Designing a minibinder against a Geodia barretti ASPIC/UnbV domain-containing protein

A lone tryptophan is the only aromatic residue in this site, which otherwise consists largely of strands bearing small or branched hydrophobic side chains among charged and polar ones. The target is an ASPIC/UnbV domain-containing protein from the sponge Geodia barretti, possibly a single domain of it, and the binder has 84 residues. All structures and outcomes here are computed, so experiments might tell a different story.

Target sequence: MGPVFVWMNGGGENHWVTLVLKGRMGVDGTGSNADAVGARVHLNAGGRTQVQEVRAGSSYLSMDSIALEFGIGTAVMVDEIEVRWPSGRIQVIEDVPADQVVAIEEPGS

Starting binder: QRLPLDLRRLRRINFAASRGNNYSFLATDRDGNRWLITVETPRPPARPGPFVEISPEELERILRENPDRVRIHPLRYREVDASQ

Backbone model:
Amino acid sequence: MGPVFVWMNGGGENHWVTLVLKGRMGVDGTGSNADAVGARVHLNAGGRTQVQEVRAGSSYLSMDSIALEFGIGTAVMVDEIEVRWPSGRIQVIEDVPADQVVAIEEPGS
Amino acid sequence: QRLPLDLRRLRRINFAASRGNNYSFLATDRDGNRWLITVETPRPPARPGPFVEISPEELERILRENPDRVRIHPLRYREVDASQ
Repeated sequence: MGPVFVWMNGGGENHWVTLVLKGRMGVDGTGSNADAVGARVHLNAGGRTQVQEVRAGSSYLSMDSIALEFGIGTAVMVDEIEVRWPSGRIQVIEDVPADQVVAIEEPGS
Repeated sequence: QRLPLDLRRLRRINFAASRGNNYSFLATDRDGNRWLITVETPRPPARPGPFVEISPEELERILRENPDRVRIHPLRYREVDASQ
């Protein structure tokens, strides 16, 4: 694919976002485990809320860590991502454009 | 116009993740704002391990080598009281 436009699926078709979560254990030895196993994510896009959980052994062949993949239909933006970390912390990310991988790091203390 | 963000204002840069040829970096600037920087490149970074901190100079080189394949946008986030 050339460097011209960011739409991965041909524009006006199905859009996506992939989330990769890093728990604080992988950063400073506190909080959630490094791979965020057990984190629960509520993603709101296109008037719908989808829920996924980070599970050990999840596969995403082109990723180098555990990832959550969301199909968001014709929406070109994710309105809200709520991450419920295994540590109990809740983090909200808003207004994320579609068709990219989004790295999310658990907040520090 | 090439970048909406002055890379010299970045304080911390991670190589966050990749999917195919898409590489994403999470950066924090001097004011504490977080930025998602996505680069499409046919040549993966020399060490693509997730969440490996890289220098602003290394990021600048990667972006300069892929000038038409870069997206940068702010991440707006907040933490919510878990007792809710």

Each candidate is built on the parent sequence, meaning the best design so far, and compared with it. Changes always refer to the binder.

The first candidate, p.Arg19Ser in strand 1, is predicted to bind more weakly. The arginine lies against target Trp16 and Val101 and forms a salt bridge with target Glu69. The serine variant cannot be placed reliably, but such a short side chain presumably offers neither the reach nor the packing surface of arginine.

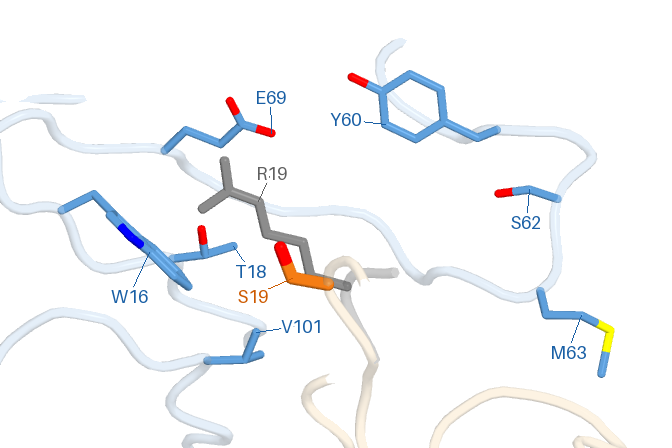
The p.Arg19Ser change, with the old side chain gray, the new one orange, and target residues including Trp16, Glu69 and Val101 blue. These views use one predicted model apiece and draw its polar contacts as dashes; the text follows the consensus of the predictions, so the two can differ.

With p.Ala82Val, in the C-terminal loop, predicted binding is essentially unchanged. Alanine only grazes target Gly88 and Ile90, while valine settles against Ile90. Elsewhere, binder Arg19 loses contact with target Val101. The added packing brings no net benefit, and alanine stays.

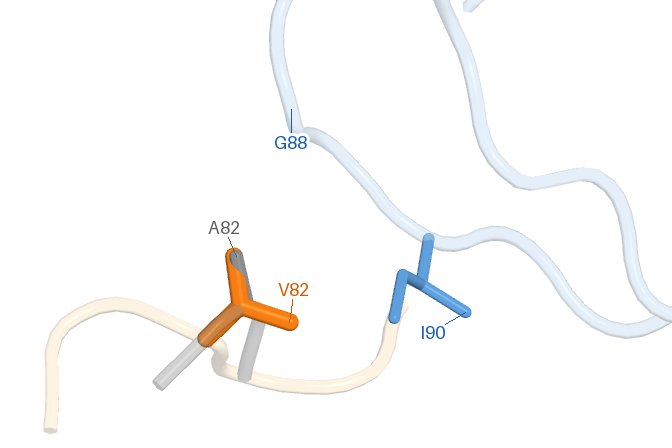
The p.Ala82Val change beside target Gly88 and Ile90.

The strand 1 change p.Ala17Ile is inferior by the score. Alanine rests on target Val20, and the isoleucine variant has no dependable bound structure. A bulky, branched side chain may not fit where a methyl group does.

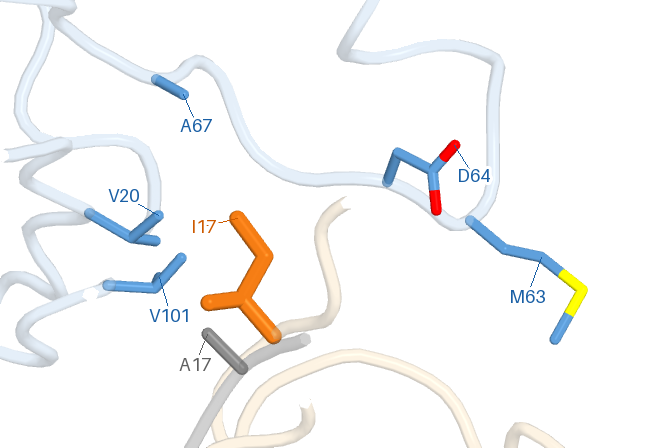
The p.Ala17Ile change near target Val20, Ala67 and Val101.

Combining p.Asn14Trp + p.Arg47His + p.His73Thr gives a predicted gain, and all three enter the parent sequence. In strand 1, Asn14 has no stable partner, whereas tryptophan lies against target Lys22 and Val27 and hydrogen bonds to target Glu105. Loop position 47 makes no lasting contact either way, and in strand 4 threonine takes over histidine's packing against target Pro97. Binder Leu26 also picks up target Ala103, while binder Arg71 loses a hydrogen bond to the backbone of target Asp99. The indole, with its broad face and hydrogen bond donor, is a tempting explanation, but no candidate isolates it.

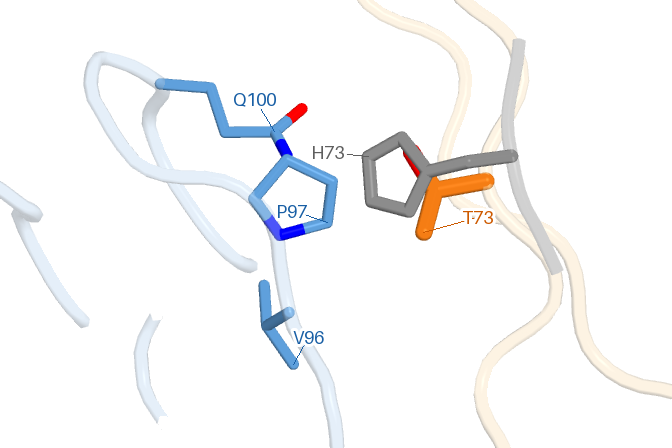
The p.His73Thr change with target Val96, Pro97 and Gln100.

A large predicted loss follows from p.Leu75Gly, in the loop before strand 5. Leucine only brushes target Ile93 and Ala103, and the variant's placement is uncertain, so the contacts do not explain the size of the effect. Glycine might loosen the loop that positions the strand.

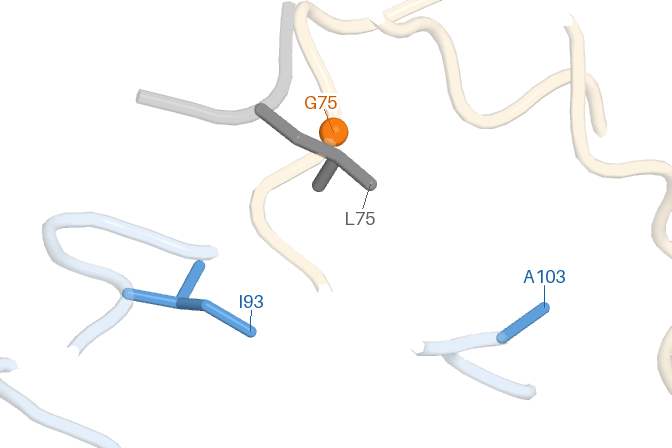
The p.Leu75Gly variant laid onto the parent's pose, near target Ile93 and Ala103.

Back in strand 4, p.Thr73Ser is predicted to bind more weakly. Threonine packs against target Pro97, which serine hardly reaches. Since histidine also packs there, the position probably needs enough bulk to meet the proline ring, and a hydroxyl alone is insufficient.

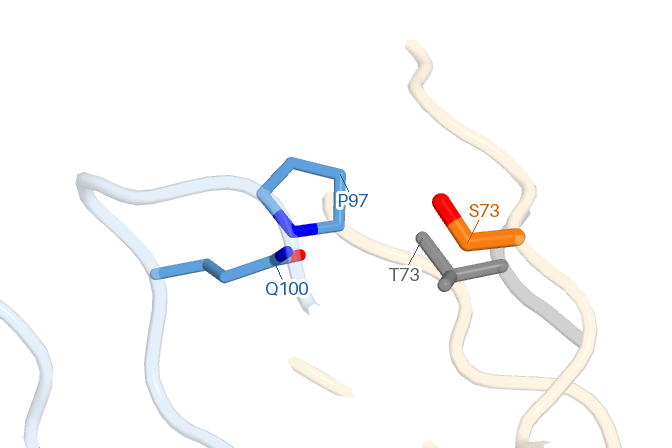
The p.Thr73Ser change beside target Pro97 and Gln100.

The charge reversal p.Arg34Glu, in strand 3, is superior by the score and is carried forward. Arg34 forms a salt bridge with target Glu105 in the starting design but scarcely touches it in the parent sequence. Glutamate puts a negative charge near that same acid, which would ordinarily be unfavorable. Binder Asn22 gains a hydrogen bond to the backbone of target Asp99, but the local contacts do not account for the result.

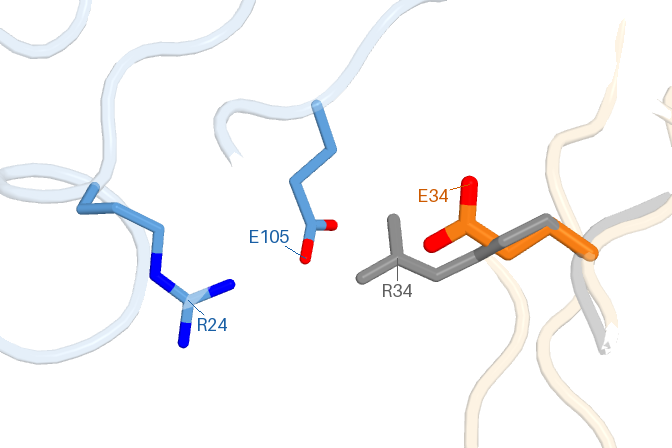
The p.Arg34Glu change with target Arg24 and Glu105.

In the loop after strand 5, p.Glu79Leu is predicted to be severely damaging. Glutamate forms a salt bridge with target Arg89, which leucine cannot make, and no reliable complex emerges. The cost could come from losing the charge or from putting a hydrophobic group in a polar spot.

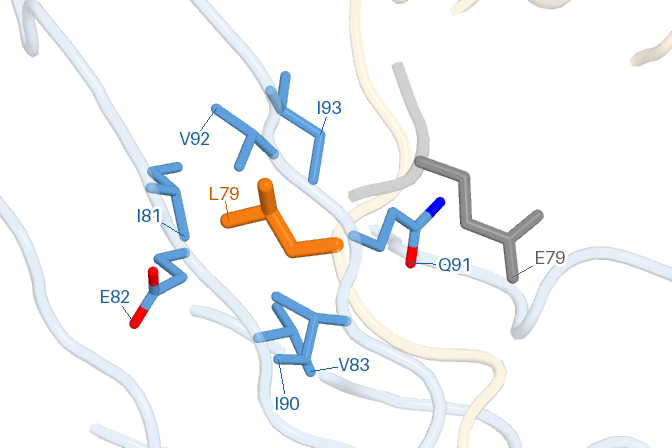
The p.Glu79Leu variant overlaid on the parent's pose, near target Ile90, Gln91 and Val92.

The candidate p.Arg78Ala, in strand 5, is far inferior by the score. Arg78 bridges to target Glu80 and Glu94, lies against target Val92 and pairs with that valine backbone to backbone. The variant's binding mode is unresolved. Alanine could in principle keep the backbone bond, so the loss suggests that the long, positive side chain matters beside these acids.

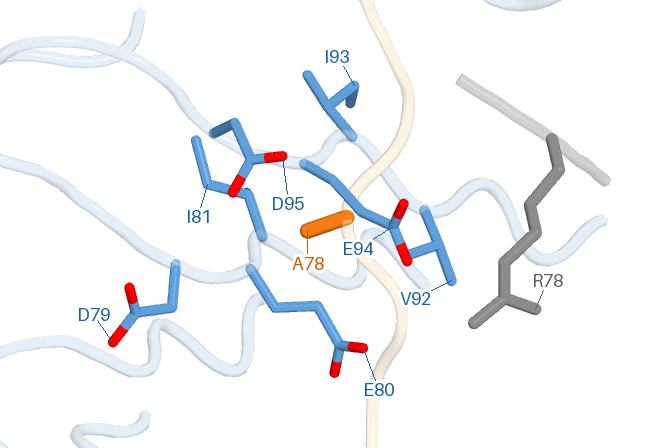
The p.Arg78Ala variant on the parent's pose, with target Glu80, Val92 and Glu94.

Trimming a loop residue with p.Phe51Ala produces a predicted loss. The ring covers target Val20, Leu21, Lys22 and Ala103, while alanine holds no steady contact. Other contacts rearrange, including a new hydrogen bond from the backbone of binder Ala16 to target Lys22, but apparently do not make up for the uncovered patch.

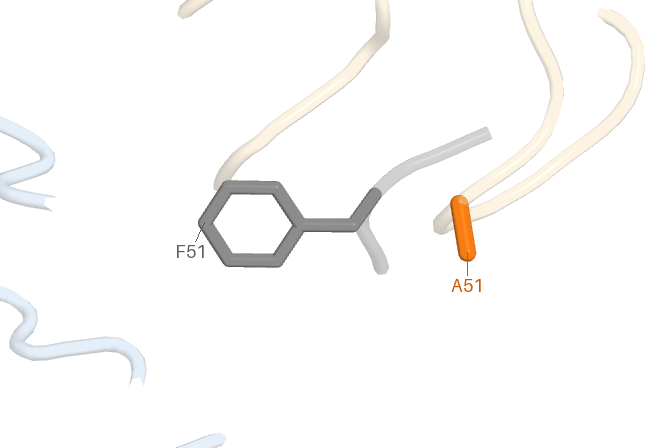
The p.Phe51Ala change, with the old binder laid onto the new pose and no target residue close enough to draw.

Together, p.Ser24Pro + p.Phe51Tyr + p.Arg78Leu are predicted to be highly damaging. In strand 2, Ser24 touches target Val101 and hydrogen bonds to its backbone, whereas proline lacks a donor and tends to disrupt strands. Tyrosine adds a hydroxyl at the largely nonpolar patch under Phe51, and leucine cannot keep the salt bridges of Arg78. No trustworthy pose results, and the blame cannot be divided.

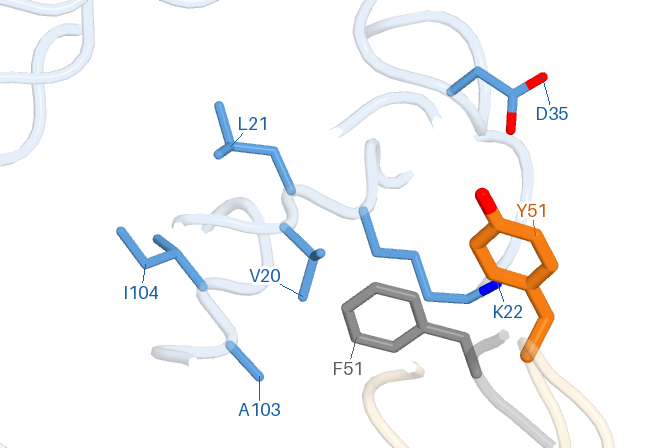
The p.Phe51Tyr change superposed on the parent's pose, near target Val20, Leu21, Lys22 and Ala103.

The candidate p.Phe51Lys + p.Glu79Asp is predicted to bind more tightly and becomes the parent sequence. Lys51 trades the ring's broad packing for a salt bridge with target Asp35 and a hydrogen bond to the backbone of target Leu21. It still lies against target Lys22 and bonds to it through its own backbone. Asp79 gives up the bridge to target Arg89 and finds no steady partner. Strand 1 gains packing against target Val20, Val27 and Ala103, while binder Asn22, Ser24 and Leu26 each lose a contact. This comparison alone cannot separate the two changes.

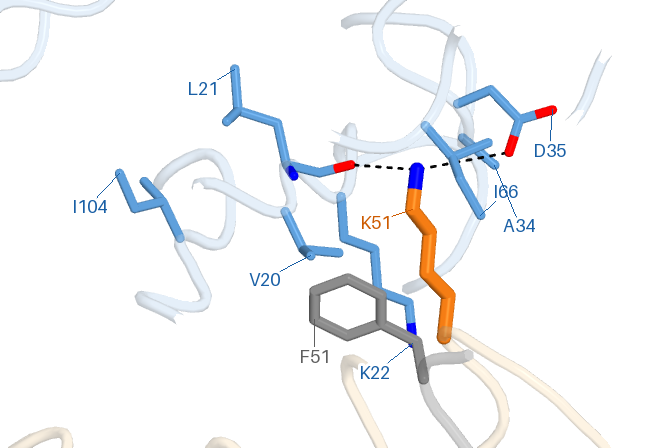
The p.Phe51Lys change with target Leu21, Lys22 and Asp35.

For p.Arg19Leu + p.Tyr77Leu + p.Val80Met, the result is a large predicted loss. In the parent sequence, Arg19 lies on target Trp16 and hydrogen bonds to target Thr18, Tyr77 in strand 5 covers target Gln91 and Ile93, and loop residue Val80 meets target Ile90 and Val92. The variant cannot be positioned with confidence. Lost polar groups or altered shapes could each contribute.

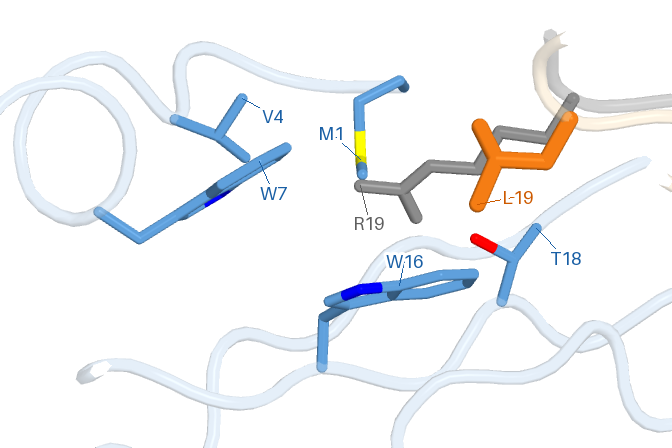
The p.Arg19Leu change laid onto the parent's pose, near target Trp16 and Thr18.

The reversion p.Asp79Glu is far inferior by the score. Glutamate restores the salt bridge to target Arg89, but the binder shifts. Its Trp14 loses target Lys22 and Ala103, and its Arg12 loses target Val27, although binder Ala17, Ser24 and Thr38 gain contacts. Aspartate therefore matters when Lys51 is present, perhaps because the longer acid draws the binder into a less favorable position.

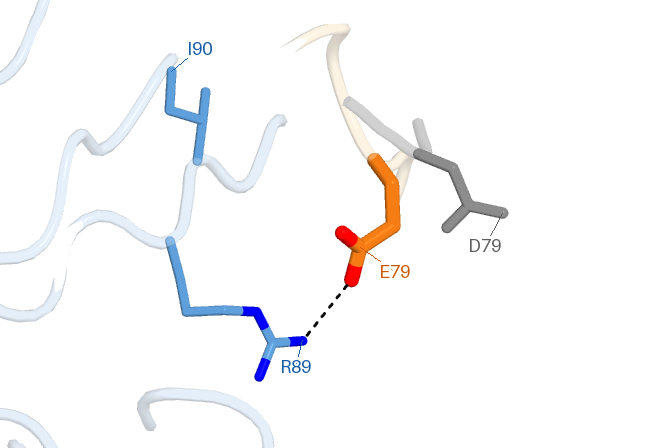
The p.Asp79Glu change beside target Arg89 and Ile90.

With p.Pro50Gly + p.Lys51Ala, the binder is predicted to bind much more weakly. Loop position 50 has no steady contact before or after, while alanine gives up the lysine's links to target Leu21, Lys22 and Asp35. The binder shifts again, and its Arg12, Trp14 and Ala16 lose packing. This agrees with the earlier alanine result at position 51, though a more flexible loop may add to the cost.

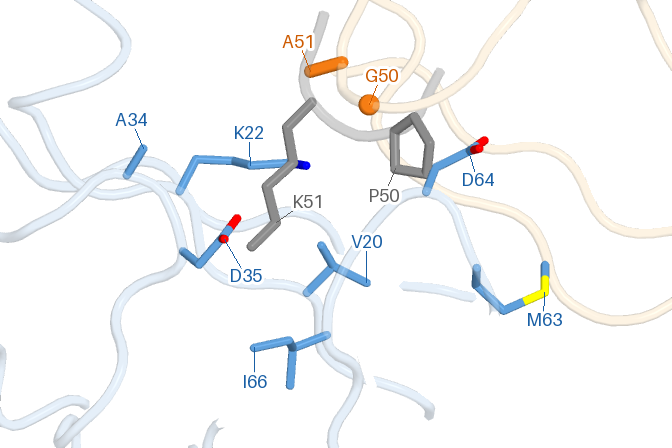
The p.Pro50Gly + p.Lys51Ala changes near target Val20, Lys22 and Asp35.

Replacing three arginines, p.Arg19Asn + p.Arg71Glu + p.Arg76Gln, is predicted to be severely damaging. Arg19 contacts target Trp16 and Thr18. In strand 4, Arg71 hydrogen bonds to the backbone of target Ala98 and Asp99 and rests on target Gln100. In strand 5, Arg76 pairs with the backbone of target Glu94 and bridges to target Asp95. No dependable structure emerges, but removing positive charge opposite an acidic surface is a plausible cause.

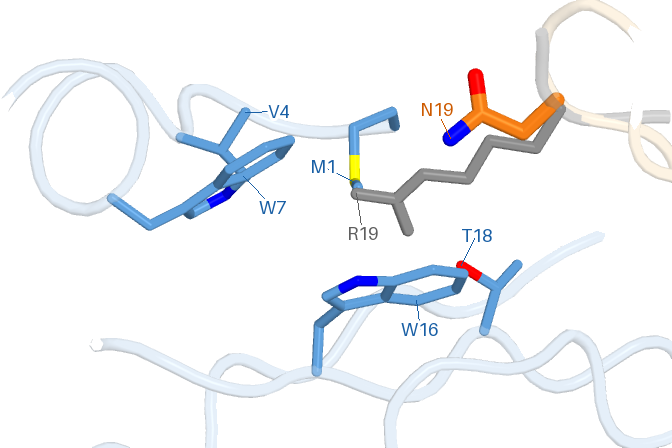
The p.Arg19Asn change on the parent's pose, with target Trp16 and Thr18.

On its own, p.Arg76Asn brings a large predicted loss. The variant's pose is uncertain, but a short, neutral side chain cannot reproduce the salt bridge to target Asp95. Asparagine also favors strands less, which might disturb the backbone pairing with target Glu94.

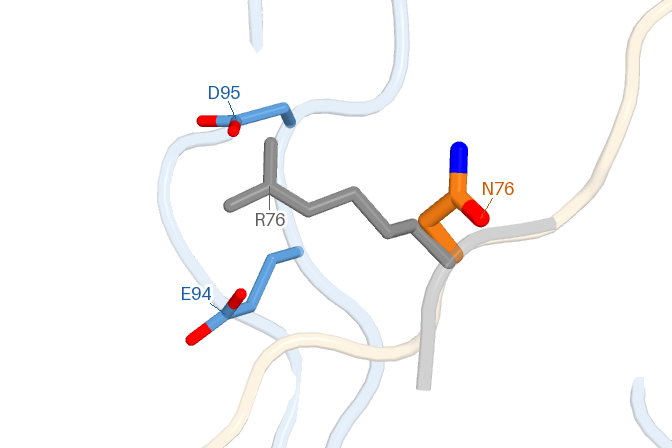
The p.Arg76Asn variant overlaid on the parent's pose, beside target Glu94 and Asp95.

The combination p.Ala16Gly + p.Arg76Lys + p.Arg78Tyr is far inferior by the score. Glycine removes the strand 1 methyl group that sits on target Val20, lysine keeps the charge facing target Asp95 but alters its geometry, and tyrosine removes the charge facing target Glu80 and Glu94. The complex is not reliably modelled, and whether lysine alone would be tolerated remains open.

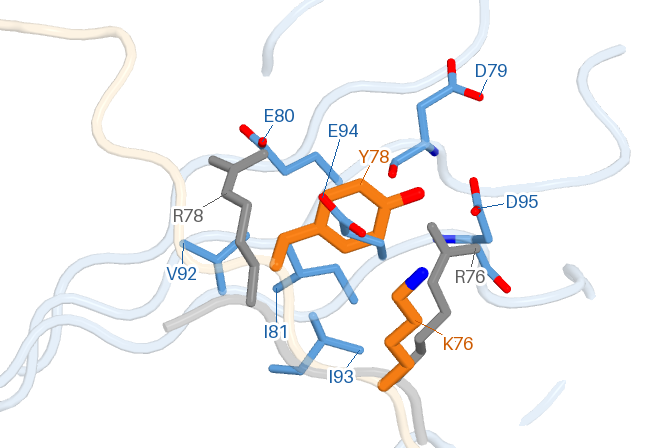
The p.Arg76Lys + p.Arg78Tyr changes laid onto the parent's pose, near target Glu80, Val92, Glu94 and Asp95.

The pair p.Glu34Gln + p.Lys51Phe is predicted to be tolerated, with no clear gain, and is not carried forward. Glutamine replaces the like-charge approach to target Glu105 with a hydrogen bond, and phenylalanine exchanges the lysine's polar links for packing on target Val20, Leu21, Lys22 and Ala103. Binder Ala17, Ser24 and Leu26 gain contacts as Arg12 and Trp14 lose some. These look like comparable ways of occupying the site, although opposing effects of the two changes could be cancelling.

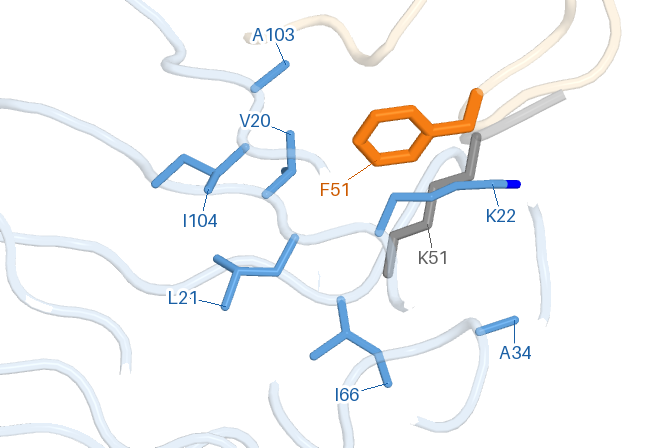
The p.Lys51Phe change with target Val20, Leu21, Lys22 and Ala103.

The best design overall carries p.Asn14Trp + p.Arg34Glu + p.Arg47His + p.Phe51Lys + p.His73Thr + p.Glu79Asp. It is far superior to the start by the score, and its interface is predicted with confidence.

Final binder: QRLPLDLRRLRRIWFAASRGNNYSFLATDRDGNEWLITVETPRPPAHPGPKVEISPEELERILRENPDRVRITPLRYRDVDASQ

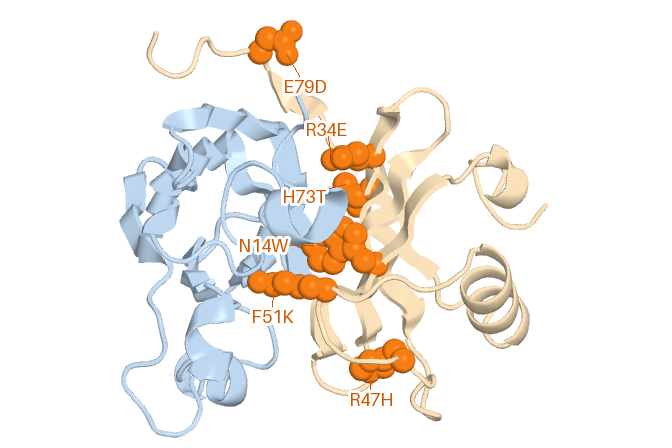
The whole final complex, with the target pale blue, the binder pale orange and the side chains that differ from the start as orange spheres.

The predictions favor a binder that pairs strand 5 with the backbone of target Val92 and Glu94 and presents long, positive side chains to the surrounding acids. Binder Arg76 and Arg78 have the clearest support, since replacing either alone causes a large predicted loss. Nearby, the favored binder keeps leucine at 75, enough bulk at 73 to reach target Pro97, and a hydrogen bond donor at 71. Its Tyr77 and Val80 add packing, though they and Arg71 are changed only in combinations.

In strand 1, the predictions favor Arg19 against target Trp16, a small residue at 17 and, as part of a group of changes, Trp14 over target Lys22. Binder position 51 needs a substantial side chain, either lysine reaching target Asp35 or phenylalanine covering the patch around target Val20. Alongside Lys51, aspartate is preferred at 79, and glutamate is preferred over arginine at 34, so an available salt bridge is not automatically a predicted gain. The things to avoid are stripping charge from strand 5, shortening the side chains at 19, 51, 73 or 75, crowding position 17, and putting leucine at 79.